# Designing a minibinder against a Bacillota cupin protein

The target is a cupin domain-containing protein from Bacillota.

Target sequence: MEDIHQKIHELRKERNLTLKELSEMTNLSAGFLSLIERGSTSLAITSLKKIADAFEVDITYFFESPKIDRKFHITKNEQKKFWINSVDNGFIKLSGHFQNRSLESLIVTLRPNQQKEYDDSHPGEEFYYVLNGTVRFTVDNETYDVSEGESIHFPSRLPHDYENPTDKEAILLCVMTPLLF

Starting binder: RREEIRFLKRLAIRLMLIMADYLNYLEENGGDPEEFEEVKKIFAKVFEALEEELEELEEEIKQ

Predicted structure:
């Protein structure tokens, strides 16, 4: 996997841009961009976003992923659980891969007493089915306590968040559009 | 500021999905242990940077 700094340099060269031109497009100094490309400074993710926007690529362009032609079946052994501290949730990827995929499917685990933090809003729609526990959703300023065996489905453009007000883990199936990846 | 926090939190999930795919790909295609560990190291650095920026932004909102 190539270094992010190297990928930035290579893309700039591919587009025939000078450091000055990229500086003007990103509002980052040419000196800072030079240090970034050489790996001589730490790269803030928000700075990487400005660079991605200037190149008109999604920020994930700088993070290589394998080319997976066609995968429909996700086995139990392939369902690795990852905890992401910044969102205080556990995730398991359930999605397959194929051309023109539109659904992202996940298992989400919420810790006991997990509080909502910030309303989210984005294109698409989200569907959740509660596999275990009870989850409190706030959608467009209305709250819904969704219990085991129940579901909630809403347009993602409405402000939304969820939390686990109980003393037990909660587990959700999530299916959403557009893709996360 | 809140928009940046939302972006970084969503990006964390997106990067985790990419890492999950990459690790499963290596297991299925006979990637050696050195390549497996290198992928983990690359993503660990990215997650660390993301966590630091989130902590800074969240601290600013408290003040």
């Amino acid at each position: 996997m190539e270094d992010i700094h190297q990928k930035i340099h290579e893309l700039r060269k591919e587009r025939n841009l000078t450091l000055k031109e990229l500086s003007e497009m990103t509002n980052l100094s040419a000196g800072f961009l030079s240090l970034i490309e050489r790996g001589s400074t730490s790269l803030a993710i928000t700075s990487l976003k400005k660079i991605a926007d200037a190149f008109e690529v999604d920020i994930t362009y700088f993070f290589e992923s394998p080319k997976i032609d066609r995968k429909f079946h996700i086995t139990k052994n392939e369902q690795k659980k990852f905890w992401i501290n910044s969102v205080d949730n556990g995730f398991i990827k359930l999605s397959g891969h194929f051309q023109n995929r539109s659904l992202e499917s996940l298992i989400v685990t919420l810790r006991p007493n997990q509080q909502k933090e910030y309303d989210d809003s984005h294109p698409g729609e989200e569907f959740y089915y509660v596999l275990n526990g009870t989850v409190r959703f706030t959608v467009d300023n209305e709250t819904y306590d969704v219990s085991e065996g129940e579901s909630i489905h809403f347009p993602s453009r409405l402000p939304h968040d969820y939390e686990n007000p109980t003393d037990k883990e909660a587990i959700l199936l999530c299916v959403m559009t557009p893709l996360l990846f | 500021r809140r928009e940046e926090i939302r972006f970084l939190k969503r990006l964390a999930i997106r990067l985790m999905l990419i890492m999950a795919d990459y690790l499963n790909y290596l297991e299925e295609n006979g990637g050696d242990p050195e390549e497996f560990e290198e992928v983990k190291k690359i993503f660990a650095k990215v997650f660390e940077a993301l966590e630091e920026e989130l902590e800074e932004l969240e601290e600013e909102i408290k003040q």

All structures and binding outcomes here come from computation rather than experiment.

## Along the two binder helices

What does D21Y+Y25D+F43Y do to the starting binder, our first template? Binder D21 forms a salt bridge with target K93 and a hydrogen bond with H97, while binder Y25 and F43 touch target P66 and M1. The variant comes out behind in the prediction. Y21 packs widely, D25 still meets target P66, and Y43 bonds to the target backbone, but these contacts probably cannot replace the aspartate's polar pairings.

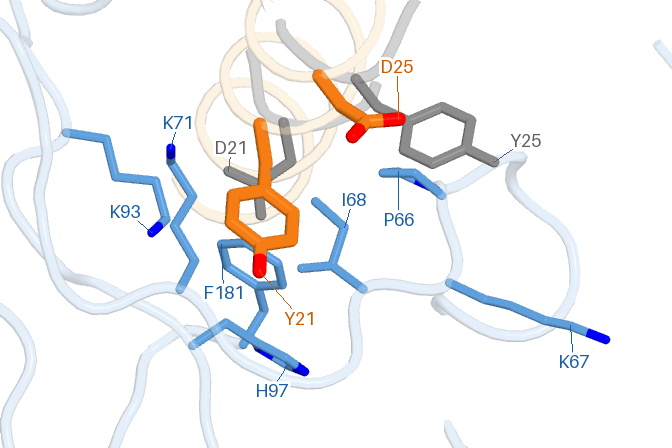
D21Y and Y25D near target P66, K93 and H97, with old side chains gray, new ones orange and target residues blue. Here and below, any dashes link polar atoms that lie close in one sampled model; the text counts only contacts that most of the models share.

How does Y25N+E53G fare? Binder Y25 rests on target P66, and binder E53 hydrogen-bonds to the backbone of target I45 and T46. The prediction puts this variant behind. N25 keeps its contact, but G53 has none. Glutamate plausibly caps the start of a target helix, which glycine cannot do.

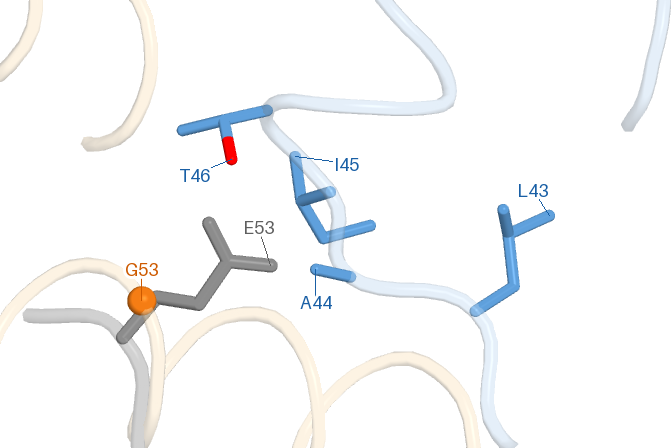
E53G beside target A44, I45 and T46.

What about K9L+I13K+E53R? Besides the E53 bonds, this involves binder K9, paired with target E117, and binder I13, packed against target I84, V87 and F91. The variant comes out far behind. The salt bridge and backbone bonds vanish, and K13 retains only F91. A charge on that hydrophobic patch is likely costly, though all three substitutions may contribute.

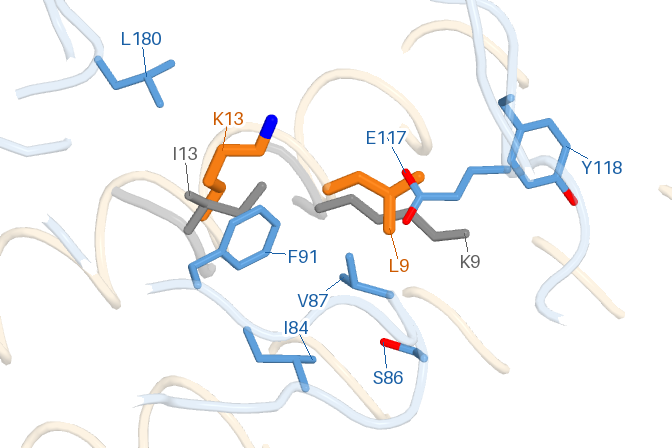
K9L and I13K near target I84, V87, F91 and E117.

Does E4R+E58S matter? Binder E4 has no lasting target contact, and binder E58 lies near the like-charged target E117. The prediction is about level with the template, which stays. R4 finds no partner and S58 grazes target Y118, suggesting that the repulsion costs little.

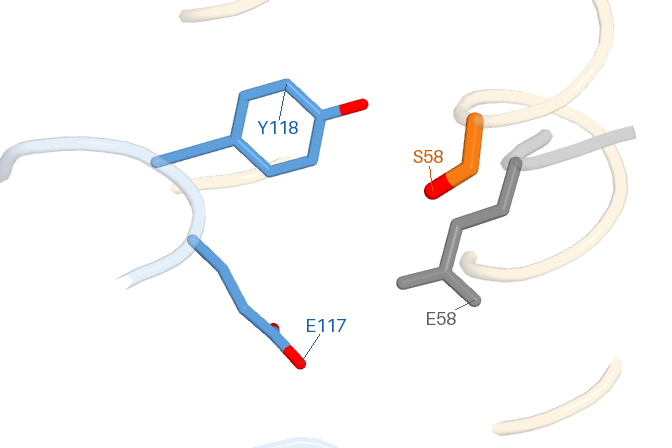
E58S near target E117 and Y118.

Where does K9I+N24H+E53K land? Binder K9 pairs with target E117, binder N24 bonds to target E78 and K80, and binder E53 holds the backbone of target I45 and T46. It lands behind in the prediction. H24 keeps the E78 backbone bond, but I9 only packs on target V87 and K53 loses contact. The missing polar links are the likely cost.

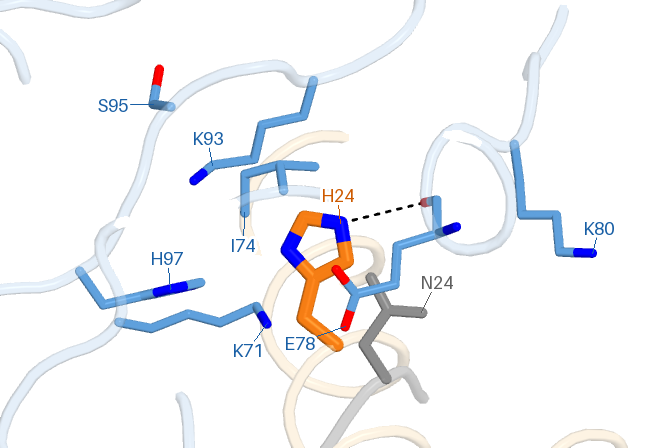
N24H near target I74, E78 and K80.

What follows from R6I+L23V? Binder R6 bonds to the backbone of target D119, and binder L23 lies against target F82. The variant draws level, leaving the template in place. I6 packs on target Y118 and V23 on K80, while binder R2 takes over the D119 bond, perhaps compensating.

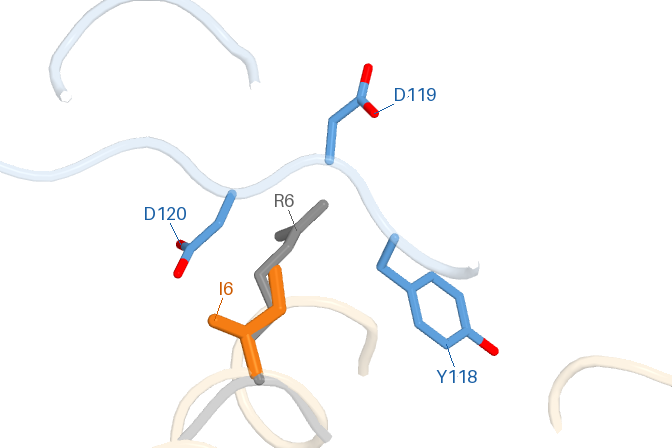
R6I beside target Y118, D119 and D120.

How does E4L+R10A+E28V compare? Binder E4 is free, binder R10 touches target H122 and L180, and binder E28 pairs with target K71. The prediction hardly moves, so the template is kept. A10 loses contact, V28 skims target E78, and L4 reaches target T46. Either the lost contacts matter little or the new packing offsets them.

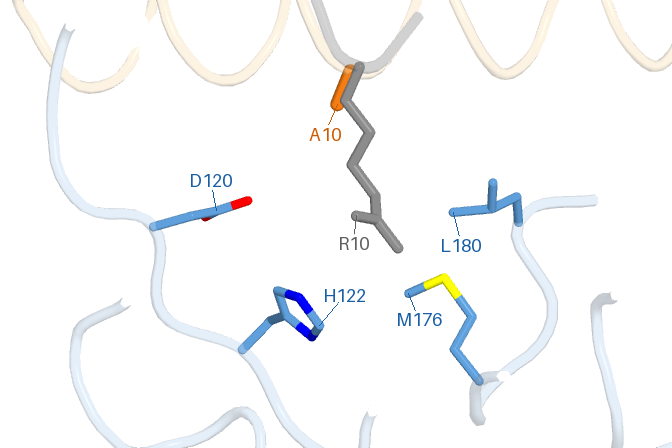
R10A near target D120, H122 and L180.

## The target's hydrophobic strands and neighboring loops

What happens with M16I+A20L+E58K? Binder M16 spans target F82, I84 and F91, binder A20 sits against target F82, and binder E58 is near target E117. This variant comes out behind. I16 misses F91 and L20 makes only glancing contacts. K58 gains a salt bridge to E117 as binder K9 loses its own, so poorer packing may go uncompensated.

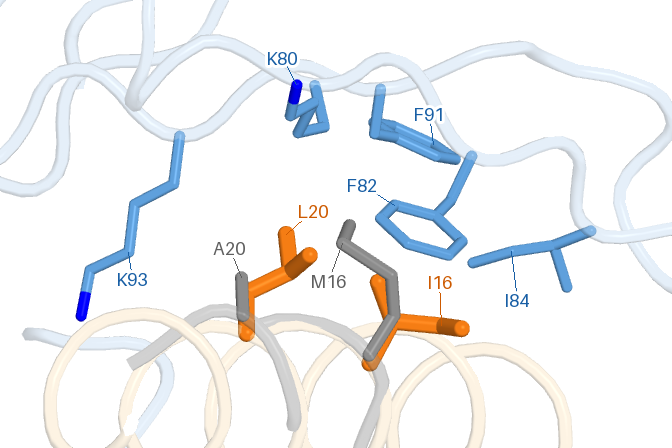
M16I and A20L against target F82, I84 and F91.

Does Y22W+E28D shift the balance? Binder Y22 lies against target M1, E64, S65 and P66, and binder E28 pairs with target K71. The two designs are about even in the prediction, and the template stands. W22 adds a bond to the target E64 backbone and D28 keeps the salt bridge, but packing elsewhere thins, possibly cancelling any gain.

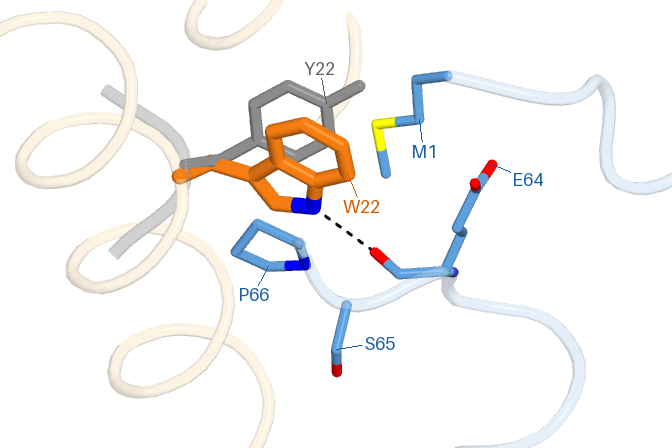
Y22W among target M1, E64, S65 and P66.

And R6M+A12Q+Y22W? Binder R6 bonds to the backbone of target D119, binder A12 only brushes target I84 and S86, and binder Y22 rests on the target's E64 to P66 loop. The variant comes out ahead in the prediction and becomes the template. M6 packs on target Y118 and D120, Q12 packs on I84 and bonds to S86, and W22 again bonds to E64. Binder K9 also engages target S86. A fuller grip on that loop may explain the gain, but no substitution is isolated.

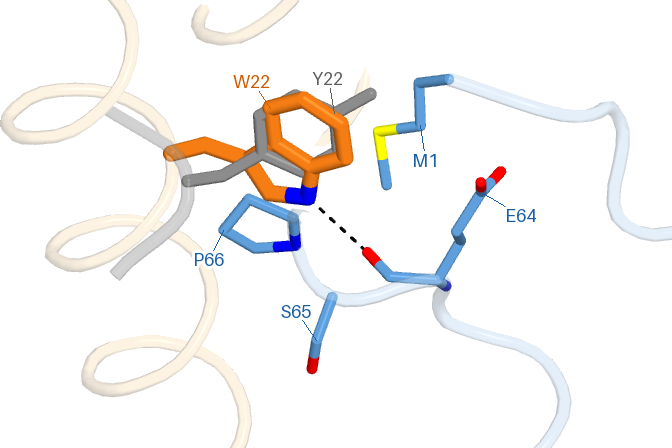
Y22W beside target M1 and the E64 to P66 loop.

What does F7M+L8F+M16Q do? Binder F7 touches target K49 and I59, binder L8 meets target I45, and binder M16 covers target F82, I84 and F91. The prediction places it behind the new template. F8 keeps I45, but M7 loses I59 and Q16 loses F91. Like isoleucine earlier, glutamine seems to cover this patch less fully than methionine.

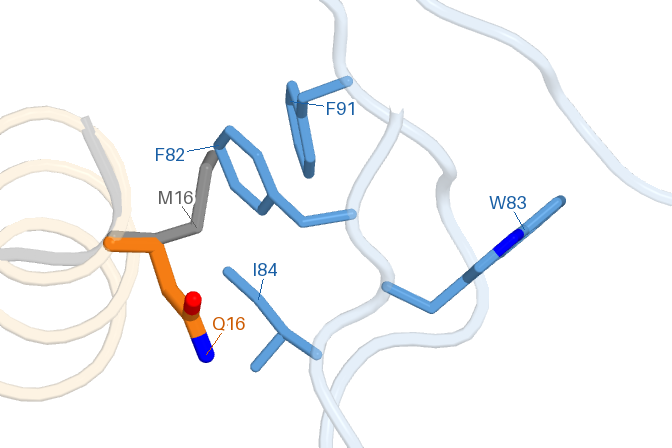
M16Q against target F82, I84 and F91.

How does L50S+L54I perform? Binder L50 packs against target I45, and binder L54 scarcely reaches target S86. This variant comes out ahead, and both substitutions join the template. S50 and I54 touch the target only lightly, while binder I61 now meets target Y118. These small changes do not clearly explain the result.

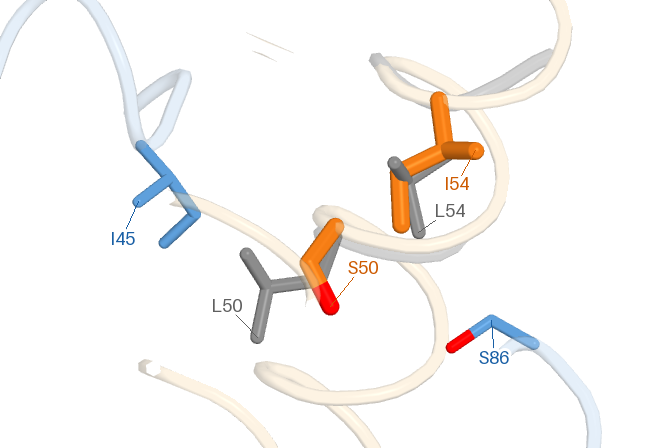
L50S and L54I near target I45 and S86.

## The long binder helix and its flanks

What is the effect of F7D+D21M? Binder F7 packs on target K49 and I59, and binder D21 pairs with target K93. The variant falls far behind in the prediction. D7 loses contact, and M21 touches target P66, H97 and F181 without a salt bridge. As with tyrosine at 21, packing appears a poor replacement for charge, and losing the F7 ring probably adds to the cost.

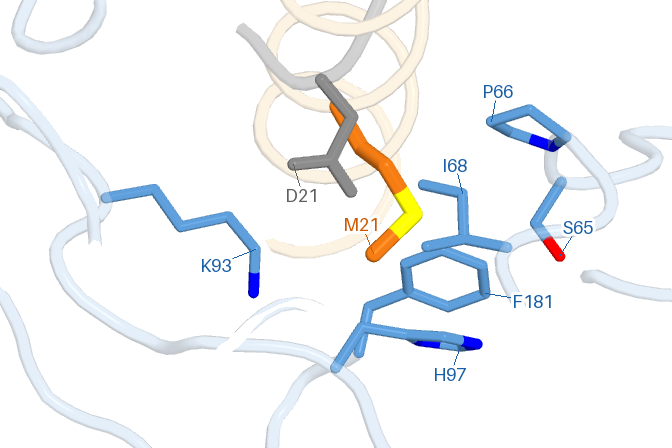
D21M near target P66, K93, H97 and F181.

Where does I13M+E53W stand? Binder I13 contacts target I84 and F91, and binder E53 bonds to the backbone of target I45 and T46. It comes out far behind. M13 extends to target L106 and L180, but W53 merely rests on T46. The lost helix cap is a likely cause, although methionine may also fit poorly despite its extra contacts.

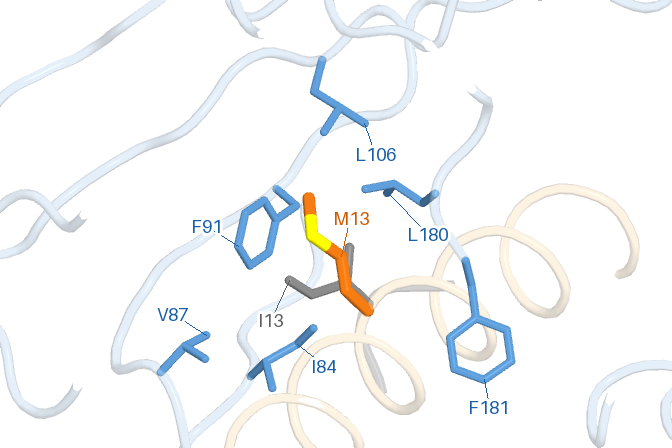
I13M among target I84, F91, L106 and L180.

Does L11F+P33K+A49E change things? Binder L11 touches target I59, while binder P33 and A49 have no regular partners. The prediction is essentially a tie, and the template remains. F11 adds target I45 and F63, K33 stays free, and E49 grazes target L43. There seems to be room for a ring at 11, without evident benefit.

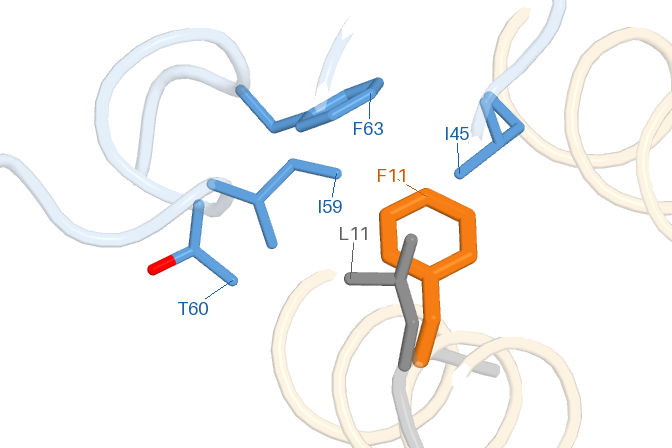
L11F among target I45, I59 and F63.

What about R2K+A49E? Binder R2 leans on target Y118, and binder A49 makes no lasting contact. This variant also comes out level and is not kept. K2 preserves the packing, probably because lysine is similarly long, and E49 only skims target S42 and L43.

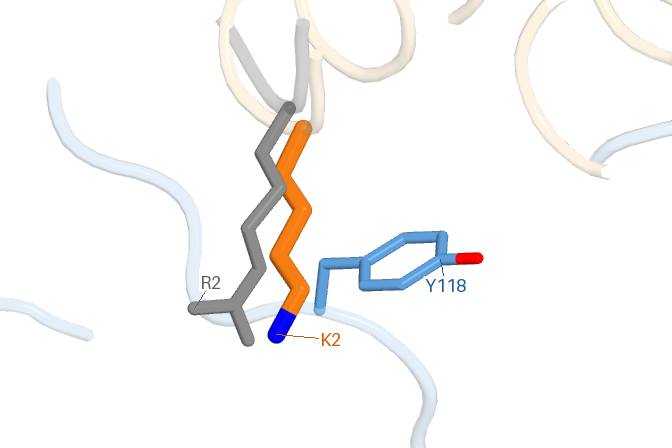
R2K beside target Y118.

How does I13K+L17I+I18R fare? Binder I13 sits on target I84 and F91, binder L17 on target K93, E104 and L106, and binder I18 lightly touches target T60 and F63 to S65. The prediction leaves it far behind. K13 abandons its patch for target F181, I17 loses L106, and R18 presses on T60 and F63. Two new charges in largely hydrophobic surroundings probably disrupt the fit.

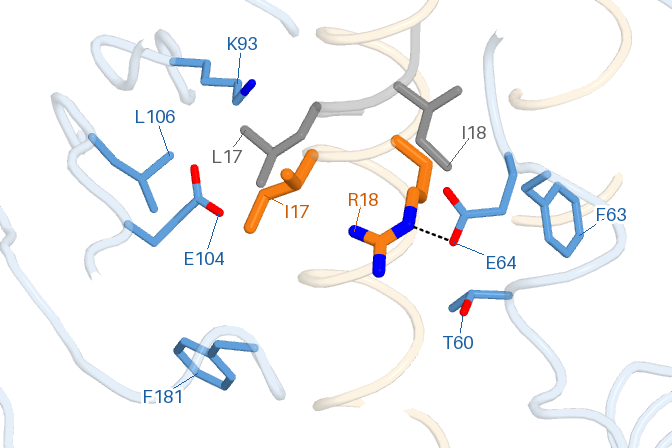
L17I and I18R near target T60, F63, K93, E104 and L106.

What comes of R10Y+Q12F+I13Y? Binder R10 pairs with target D120, binder Q12 bonds to target S86, and binder I13 packs on target I84 and F91. The variant comes out far behind. The prediction cannot place it reliably, so its contacts are unknown, though three neighboring rings may crowd the interface.

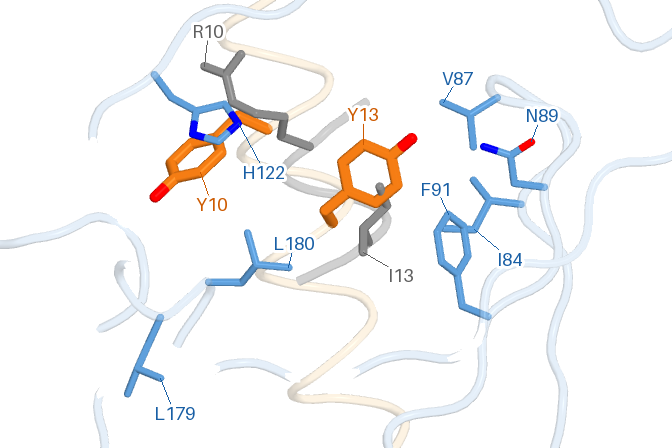
I13Y and R10Y near target I84, F91, H122 and L180.

## What the predictions favor

The best design carries R6M+A12Q+Y22W+L50S+L54I and comes out ahead of the start, with a confidently predicted interface.

Final binder: RREEIMFLKRLQIRLMLIMADWLNYLEENGGDPEEFEEVKKIFAKVFEASEEEIEELEEEIKQ

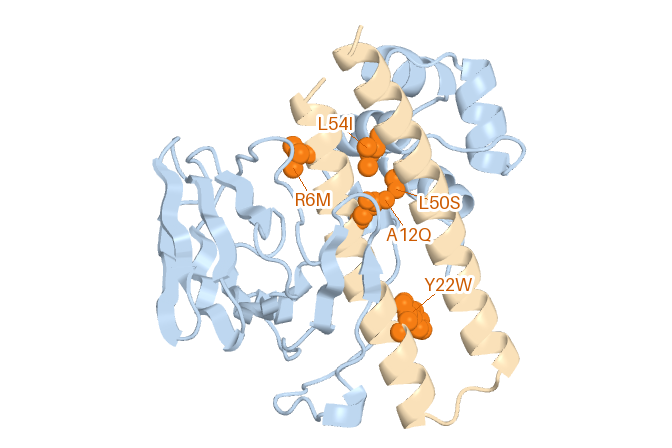
The final complex, with the target pale blue, the binder pale orange and side chains that differ from the start as orange spheres.

The predictions favor a helix with a hydrophobic face: binder I13 and M16 over target I84 and F91, a small A20 against target F82, L17 reaching target L106, and F7 against target I59. Polar anchors surround that face. Binder D21 pairs with target K93, binder K9 with target E117, and binder E53 bonds to the backbone of target I45 and T46. Every variant that replaces I13, M16, D21 or E53 comes out behind, though always with other substitutions alongside.

The favored combination also includes M6 on target Y118, Q12 bonding to target S86, W22 bonding to target E64, and the lightly engaged S50 and I54, with individual contributions unresolved. Binder positions 2, 4, 28, 33 and 49 appear tolerant. The predictions argue against putting charges on the hydrophobic face, crowding it with several rings, or trading the acidic anchors for extra packing.